The target was a PqqD family protein from Altererythrobacter, possibly just one domain of it: MNAIIKQQADLIETQVDDELVIVSLVNGEFYSLKDTGLAIWQAIDGTRDEASLISTLASKCGAPEVEIAEDVQTFLSDLELNGFIKSR

Our starting binder was a nanobody of 117 residues: QVQLVESGGGLVQSGDSLRLSCTASGREVSFKSMGWYRQAPGKRRELVADITSGGSTNYADSVKGRFTISRDNTKDTVYLQMNSLKPEDTAVYYCNAVSASGSLEYWGKGTQVTVSS

The site combined a strand, running through the target's Glu29, Phe30, Tyr31, Ser32 and Leu33, with a helix carrying Thr74, Phe75, Asp78, Leu81 and Asn82. The nanobody's CDR3 loop touched both, and its residues 105 and 107 paired with the strand, backbone to backbone. Numbering here is sequential along each chain, with no antibody scheme.

We measured no binding; every structure and effect you'll meet came from a prediction model. A script chose the changes, each time altering the best binder so far, which I'll call the parent.

## Mutant 1

We began with Ser101→Thr + Leu104→His, predicted to weaken affinity severely. In the parent, Ser101 hydrogen-bonded to the target's Asp78, and Leu104 rested against its Leu33 and Asp78. The mutant couldn't be placed reliably. A polar ring may have suited leucine's spot poorly, but either change could have been responsible.

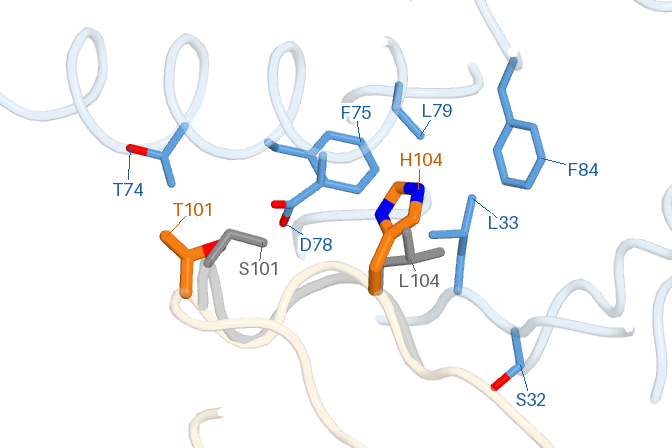
Ser101→Thr + Leu104→His overlaid on the parent's pose near Leu33, Phe75 and Asp78, with old side chains gray, new ones orange and target residues blue. In every panel, a dashed line is a polar contact in that particular model; some don't hold up in repeat predictions, and the text doesn't count them.

## Mutant 2

With Ser103→Leu + Glu105→Arg, the modelled interaction gained strength over the parent. Serine had touched only the target's Phe75; leucine reached Thr36 and Gly37 too. Arginine kept the backbone bond to Ser32 but put a positive charge near the target's Lys34. The added nonpolar contact seems the likelier benefit, though it wasn't tested alone. This became the parent.

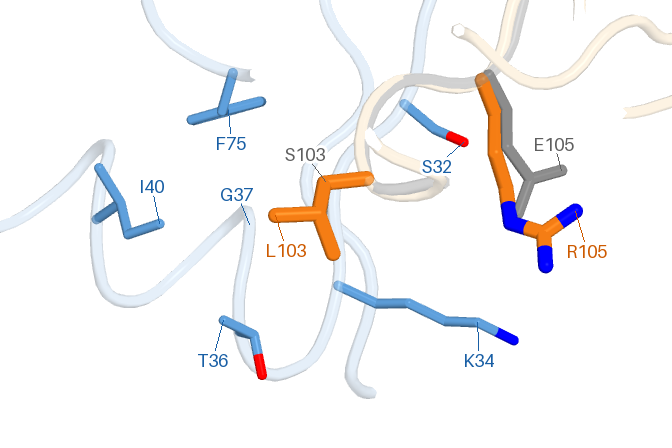
Ser103→Leu + Glu105→Arg beside the target's Lys34, Thr36, Gly37 and Phe75.

## Mutant 3

From what the model said, Leu104→Met likely diminished binding. Leucine had nestled among the target's Tyr31, Leu33, Asp78 and Phe84. Methionine picked up Phe75 and Leu79 but lost Tyr31, and the binder's Ser99 and Ser101 each lost a contact with Asp78. I'd infer that this pocket cared about shape as well as greasiness. Leucine stayed.

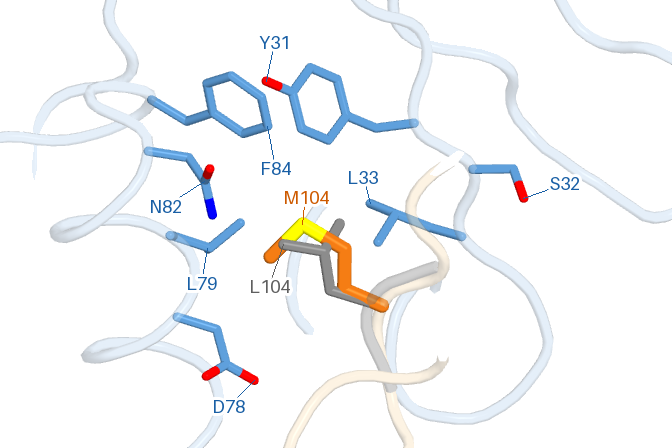
Leu104→Met among the target's Tyr31, Leu33, Asp78, Leu79 and Phe84.

## Mutant 4

Val29→Ser + Leu104→Ile + Arg105→Ser sharply weakened predicted affinity. Residue 29, in CDR1, let go of the target's Leu81. Isoleucine, which branches closer to the backbone than leucine, traded Phe84 for Phe75, and the binder's neighbouring hold on Asp78 loosened again. Ser105 kept the backbone bond, so I'd suspect the other two changes.

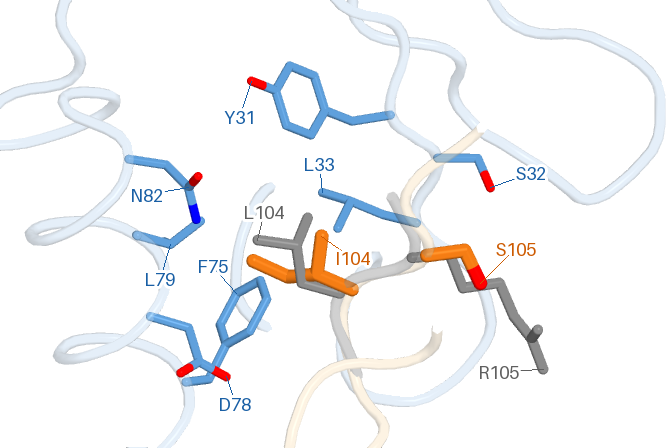
Leu104→Ile + Arg105→Ser beside the target's Tyr31, Ser32, Leu33 and Phe75.

## Mutant 5

The Arg27→Tyr + Leu104→Lys + Tyr106→Leu mutant lost a great deal of predicted strength. No trustworthy pose emerged. Lysine would have brought a charge into a largely nonpolar pocket, and leucine couldn't supply Tyr106's hydrogen bond to the target's Asn82. Both are plausible costs, but we couldn't separate the three changes.

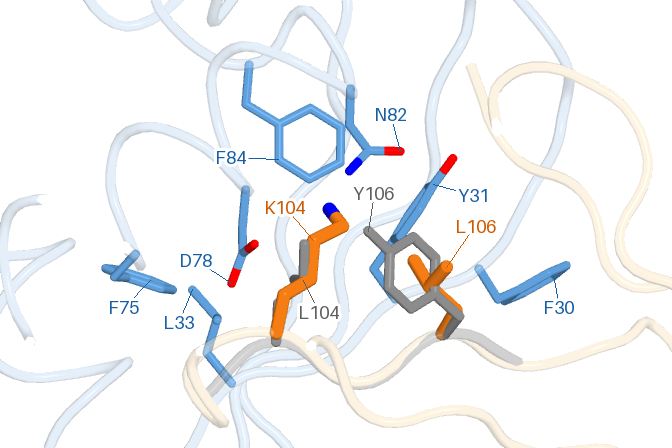
Leu104→Lys + Tyr106→Leu overlaid on the parent's pose near the target's Tyr31, Leu33, Asn82 and Phe84.

## Mutant 6

According to the model, Arg27→Ala likely had little effect on binding. Alanine touched the target's Leu81 just as arginine had, suggesting that the long, charged end contributed little there. We kept the parent.

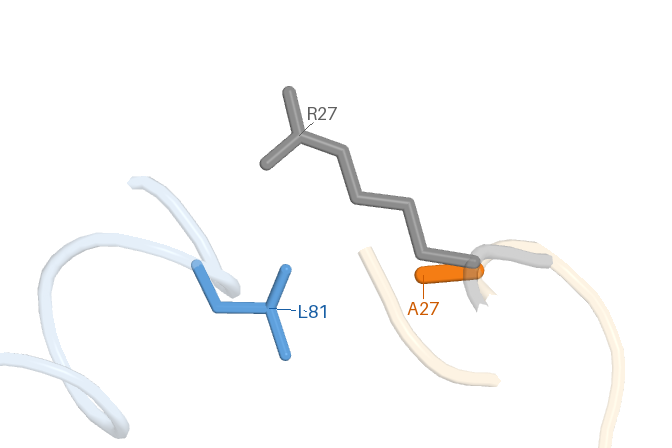
Arg27→Ala next to the target's Leu81.

## Mutant 7

Leu104→Phe + Tyr106→Ile was expected to weaken affinity greatly. Phenylalanine touched more of the target, adding Phe75, Leu79 and Asn82 while leaving Asp78. Isoleucine kept Tyr31 but gave up tyrosine's hydrogen bond to Asn82. Whichever change was responsible, extra contacts at 104 were no guarantee of a better fit.

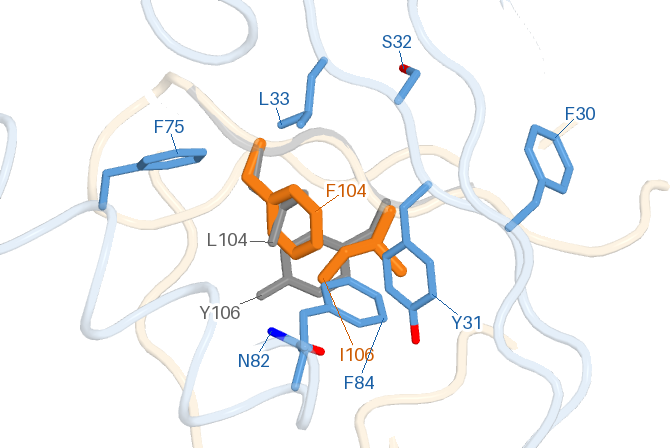
Leu104→Phe + Tyr106→Ile among the target's Tyr31, Leu33, Phe75, Asn82 and Phe84.

## Mutant 8

The interaction computed for Arg105→Tyr was stronger than the parent's. The backbone bond to the target's Ser32 survived, and the ring now lay against Ser32 and Lys34. Replacing a like charge with a surface that lysine could lean on probably helped, even though the binder's Gln1 lost contacts. Tyr105 was carried forward.

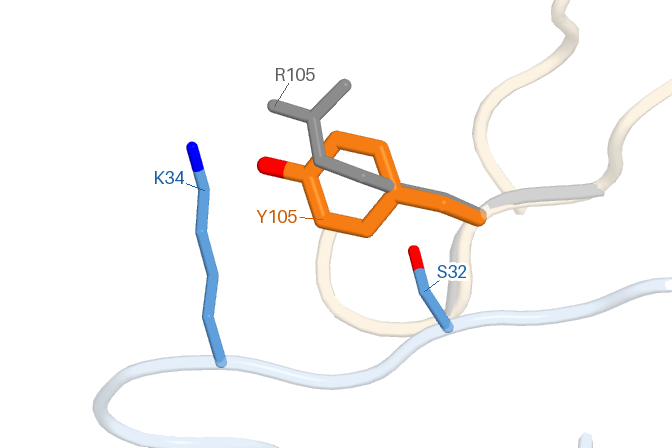
Arg105→Tyr against the target's Ser32 and Lys34.

## Mutant 9

The model suggested that Ser99→Tyr + Ala100→His + Tyr106→His enhanced binding. Tyr99 gave up serine's hydrogen bond to the target's Asp78, but stretched along Asp78, Leu81 and Asn82 and bonded to Asn82. His106 left Asn82 and bonded to the target's Glu29, as did the backbone of the binder's Leu4. His100 settled against Thr74, which alanine had only grazed. It looked like a division of labour between helix and strand, and all three changes entered the parent.

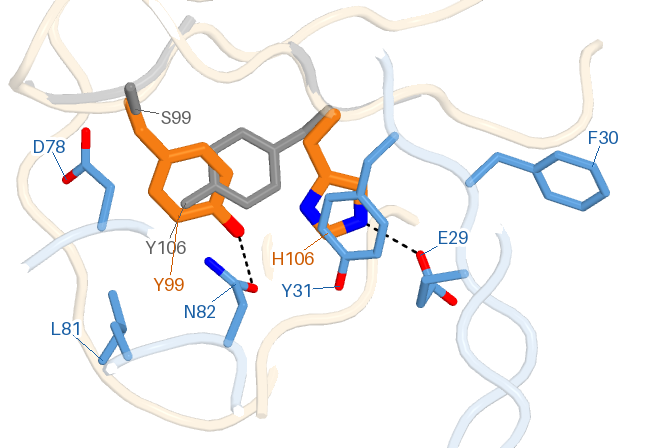
Tyr106→His + Ser99→Tyr with the target's Glu29, Tyr31, Asp78, Leu81 and Asn82.

## Mutant 10

For Arg27→Ile + Ser101→Gly, predicted affinity fell steeply. Isoleucine lost touch with the target's Leu81. Glycine retained a backbone bond to Asp78, but serine's hydroxyl bond and its contacts with Thr74 and Phe75 were gone. Since residue 27 had tolerated alanine, I'd lean toward Ser101 as the costlier loss.

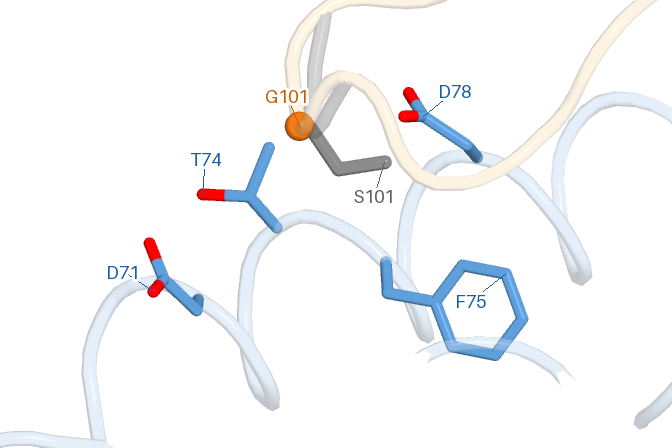
Ser101→Gly near the target's Thr74, Phe75 and Asp78.

## Mutant 11

The His100→Arg + Tyr105→Lys + His106→Phe mutant lost modelled strength against the parent. Arg100 only brushed the target's helix, Lys105 put a positive charge back beside Lys34, and Phe106 couldn't hydrogen-bond to Glu29. A new salt bridge from the binder's Arg44 to the target's Asp18 apparently didn't compensate.

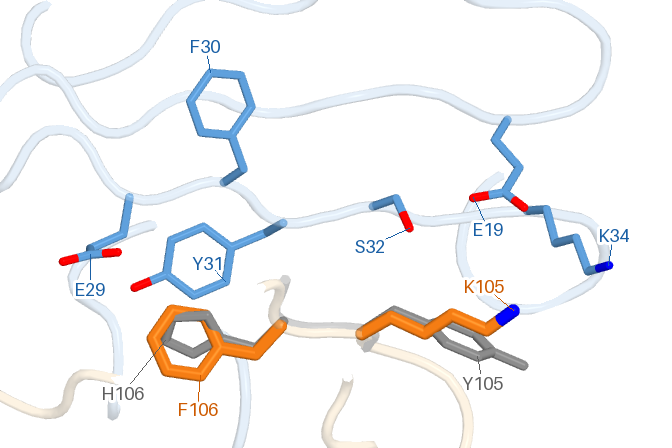
Tyr105→Lys + His106→Phe along the target's Glu29, Tyr31, Ser32 and Lys34.

## Mutant 12

Going by the model, Tyr99→Ser + His106→Tyr likely diminished binding. These reversions restored the old hydrogen bonds, Ser99 to the target's Asp78 and Tyr106 to Asn82. But residue 99 no longer covered Leu81, and the bonds from binder residues 4 and 106 to Glu29 disappeared. His100 remained, though it slipped off Thr74, so it seemed unable to sustain the earlier gain alone.

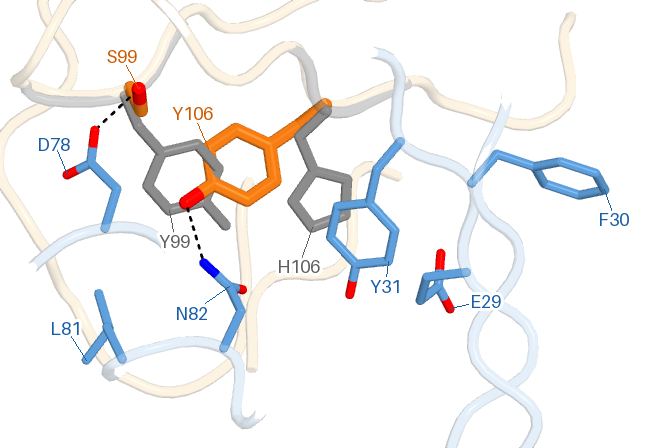
His106→Tyr + Tyr99→Ser with the target's Glu29, Asp78, Leu81 and Asn82.

## Mutant 13

Leu103→His + Tyr105→Ser left predicted affinity about where it was. Histidine kept leucine's contacts with the target's Thr36, Gly37 and Phe75 and added a hydrogen bond to Asp71. Serine kept the backbone pairing but lost Lys34. A gain may have offset a loss, or both may have been minor. The parent stood.

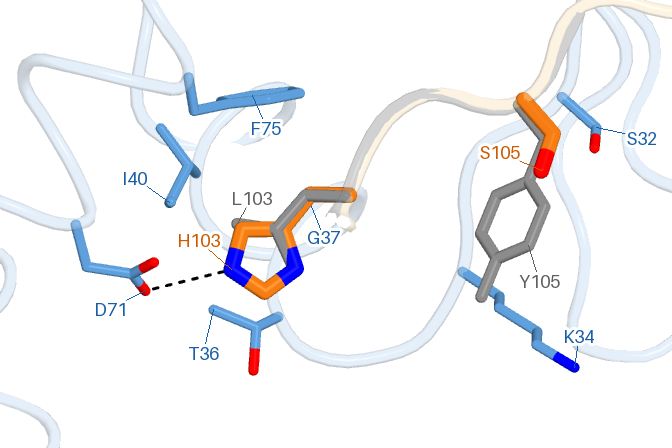
Leu103→His + Tyr105→Ser near the target's Lys34, Thr36, Asp71 and Phe75.

## Mutant 14

With Tyr99→Trp + Ser101→Trp, the predicted interaction lost much of its strength. The model found no dependable placement. Both original hydroxyls had bonded to the target's helix, at Asn82 and Asp78. Two bulky rings may have crowded that surface, particularly where a small serine had sat.

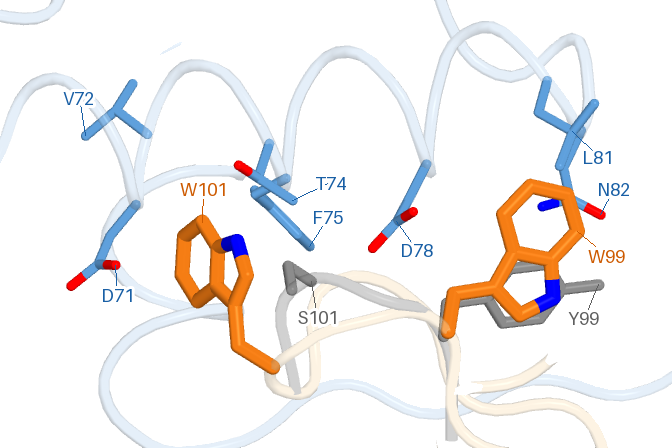
Ser101→Trp + Tyr99→Trp overlaid on the parent's pose near the target's Thr74, Phe75, Asp78 and Asn82.

## Mutant 15

The model indicated that Tyr99→Ser by itself likely reduced binding. Serine bonded to the target's Asp78 but couldn't reach Leu81 or Asn82. The binder's His106 and Leu4 also lost Glu29, although neither had been changed. So this mutant isolated Tyr99's contribution, and suggested that the ring helped seat the binder on the strand too.

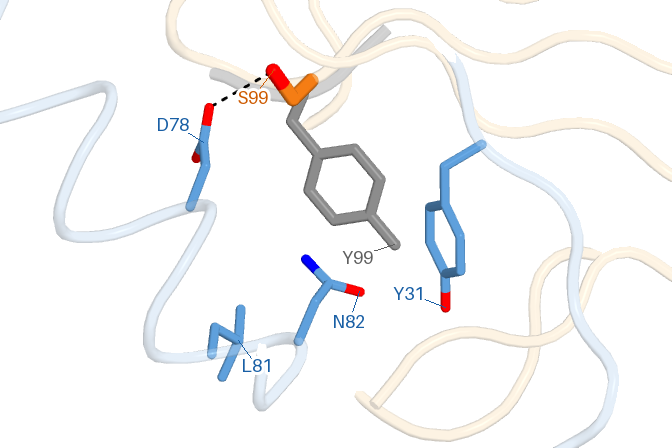
Tyr99→Ser beside the target's Asp78, Leu81 and Asn82.

## Mutant 16

Ser101→Ile + Leu103→Phe + Leu104→Val cut predicted affinity heavily. The whole pose shifted. Ile101 left the target's Asp78 for Thr36, Ile40, Asp71 and Val72, while Phe103 moved to Lys34 and Asp35. The shorter Val104 missed Phe84, and CDR1 came away from Leu81. The loop's new contacts apparently couldn't replace its old anchors.

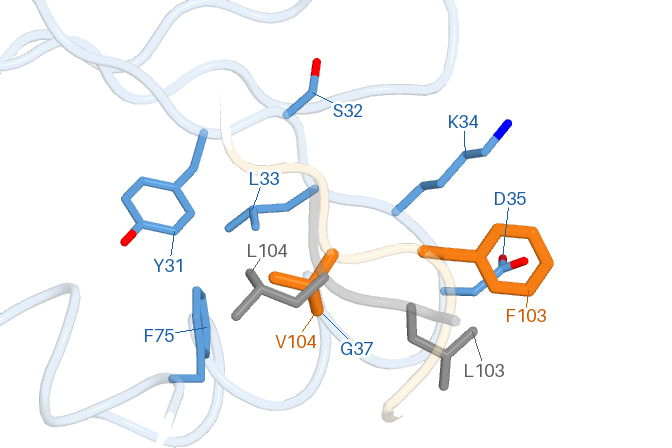
Leu104→Val + Leu103→Phe near the target's Leu33, Lys34, Asp35 and Phe75, with the parent overlaid on the new pose.

## Mutant 17

The complex modelled for Tyr99→His + His106→Ile was much weaker than the parent's. His99 still bonded to the target's Asn82 but fell short of Leu81. Ile106 touched Glu29 and Tyr31 without a hydrogen bond, and the binder's Leu4 lost its bond to Glu29. Keeping the Asn82 bond, it seems, wasn't enough.

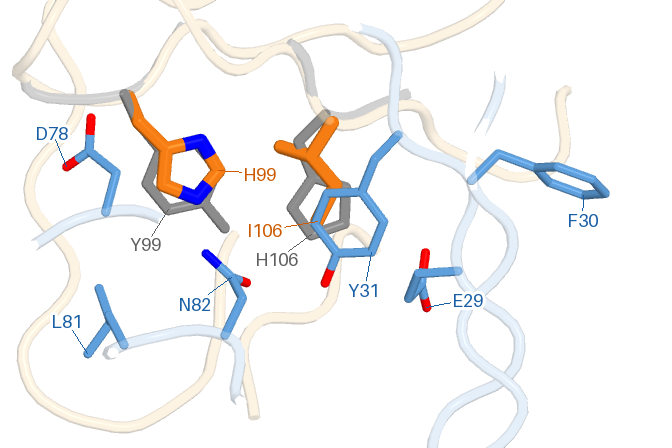
Tyr99→His + His106→Ile with the target's Glu29, Tyr31, Leu81 and Asn82.

## Mutant 18

From what the model said, Tyr99→Ser + Tyr105→Glu + His106→Tyr likely diminished binding greatly. This was mutant 12 with Glu105 added, and it fared worse, which points to that change. You might have expected glutamate to pair with the target's Lys34, but no salt bridge appeared. Tyrosine's contact there was gone, and the binder's Leu104 lost Tyr31.

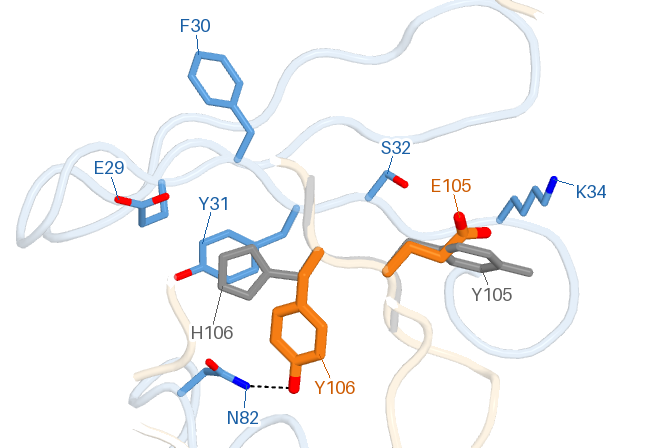
His106→Tyr + Tyr105→Glu along the target's Glu29, Tyr31, Ser32, Lys34 and Asn82.

## What the target wanted

The best design was mutant 9, with a confidently modelled interface and far better predicted binding than the start. It carried Ser99→Tyr + Ala100→His + Ser103→Leu + Glu105→Tyr + Tyr106→His.

Here is its sequence: QVQLVESGGGLVQSGDSLRLSCTASGREVSFKSMGWYRQAPGKRRELVADITSGGSTNYADSVKGRFTISRDNTKDTVYLQMNSLKPEDTAVYYCNAVYHSGLLYHWGKGTQVTVSS

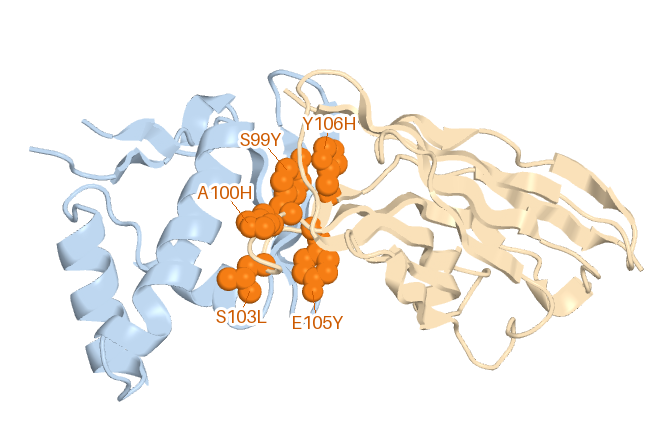
The final complex, with the target pale blue, the binder pale orange and side chains that differ from the start as orange spheres.

So what did the predictions favor? On the target's helix, they favored tyrosine at binder position 99, long enough to cover Leu81 and bond to Asn82, and a small serine at 101 bonding to Asp78. Between helix and strand, they favored leucine at 104, against Tyr31, Leu33 and Phe84. Every mutant that replaced Ser101 or Leu104 fared worse, though only methionine at 104 was tried alone. Position 103 seemed to suit a medium-sized side chain reaching Thr36, Gly37 and Phe75, either leucine or possibly histidine.

Along the strand, the favored binder paired its backbone with the target's Ser32 and Phe30 through residues 105 and 107. It offered an uncharged ring to Lys34 from 105 and, alongside Tyr99, a histidine to Glu29 from 106. Its framework Arg45 and Lys109 kept their salt bridges to the target's Glu19 and Glu29, though neither was varied. The predictions argued against either charge at 105, purely nonpolar side chains at 106, bulk at 101, and reshaping Leu104 for the sake of extra contacts.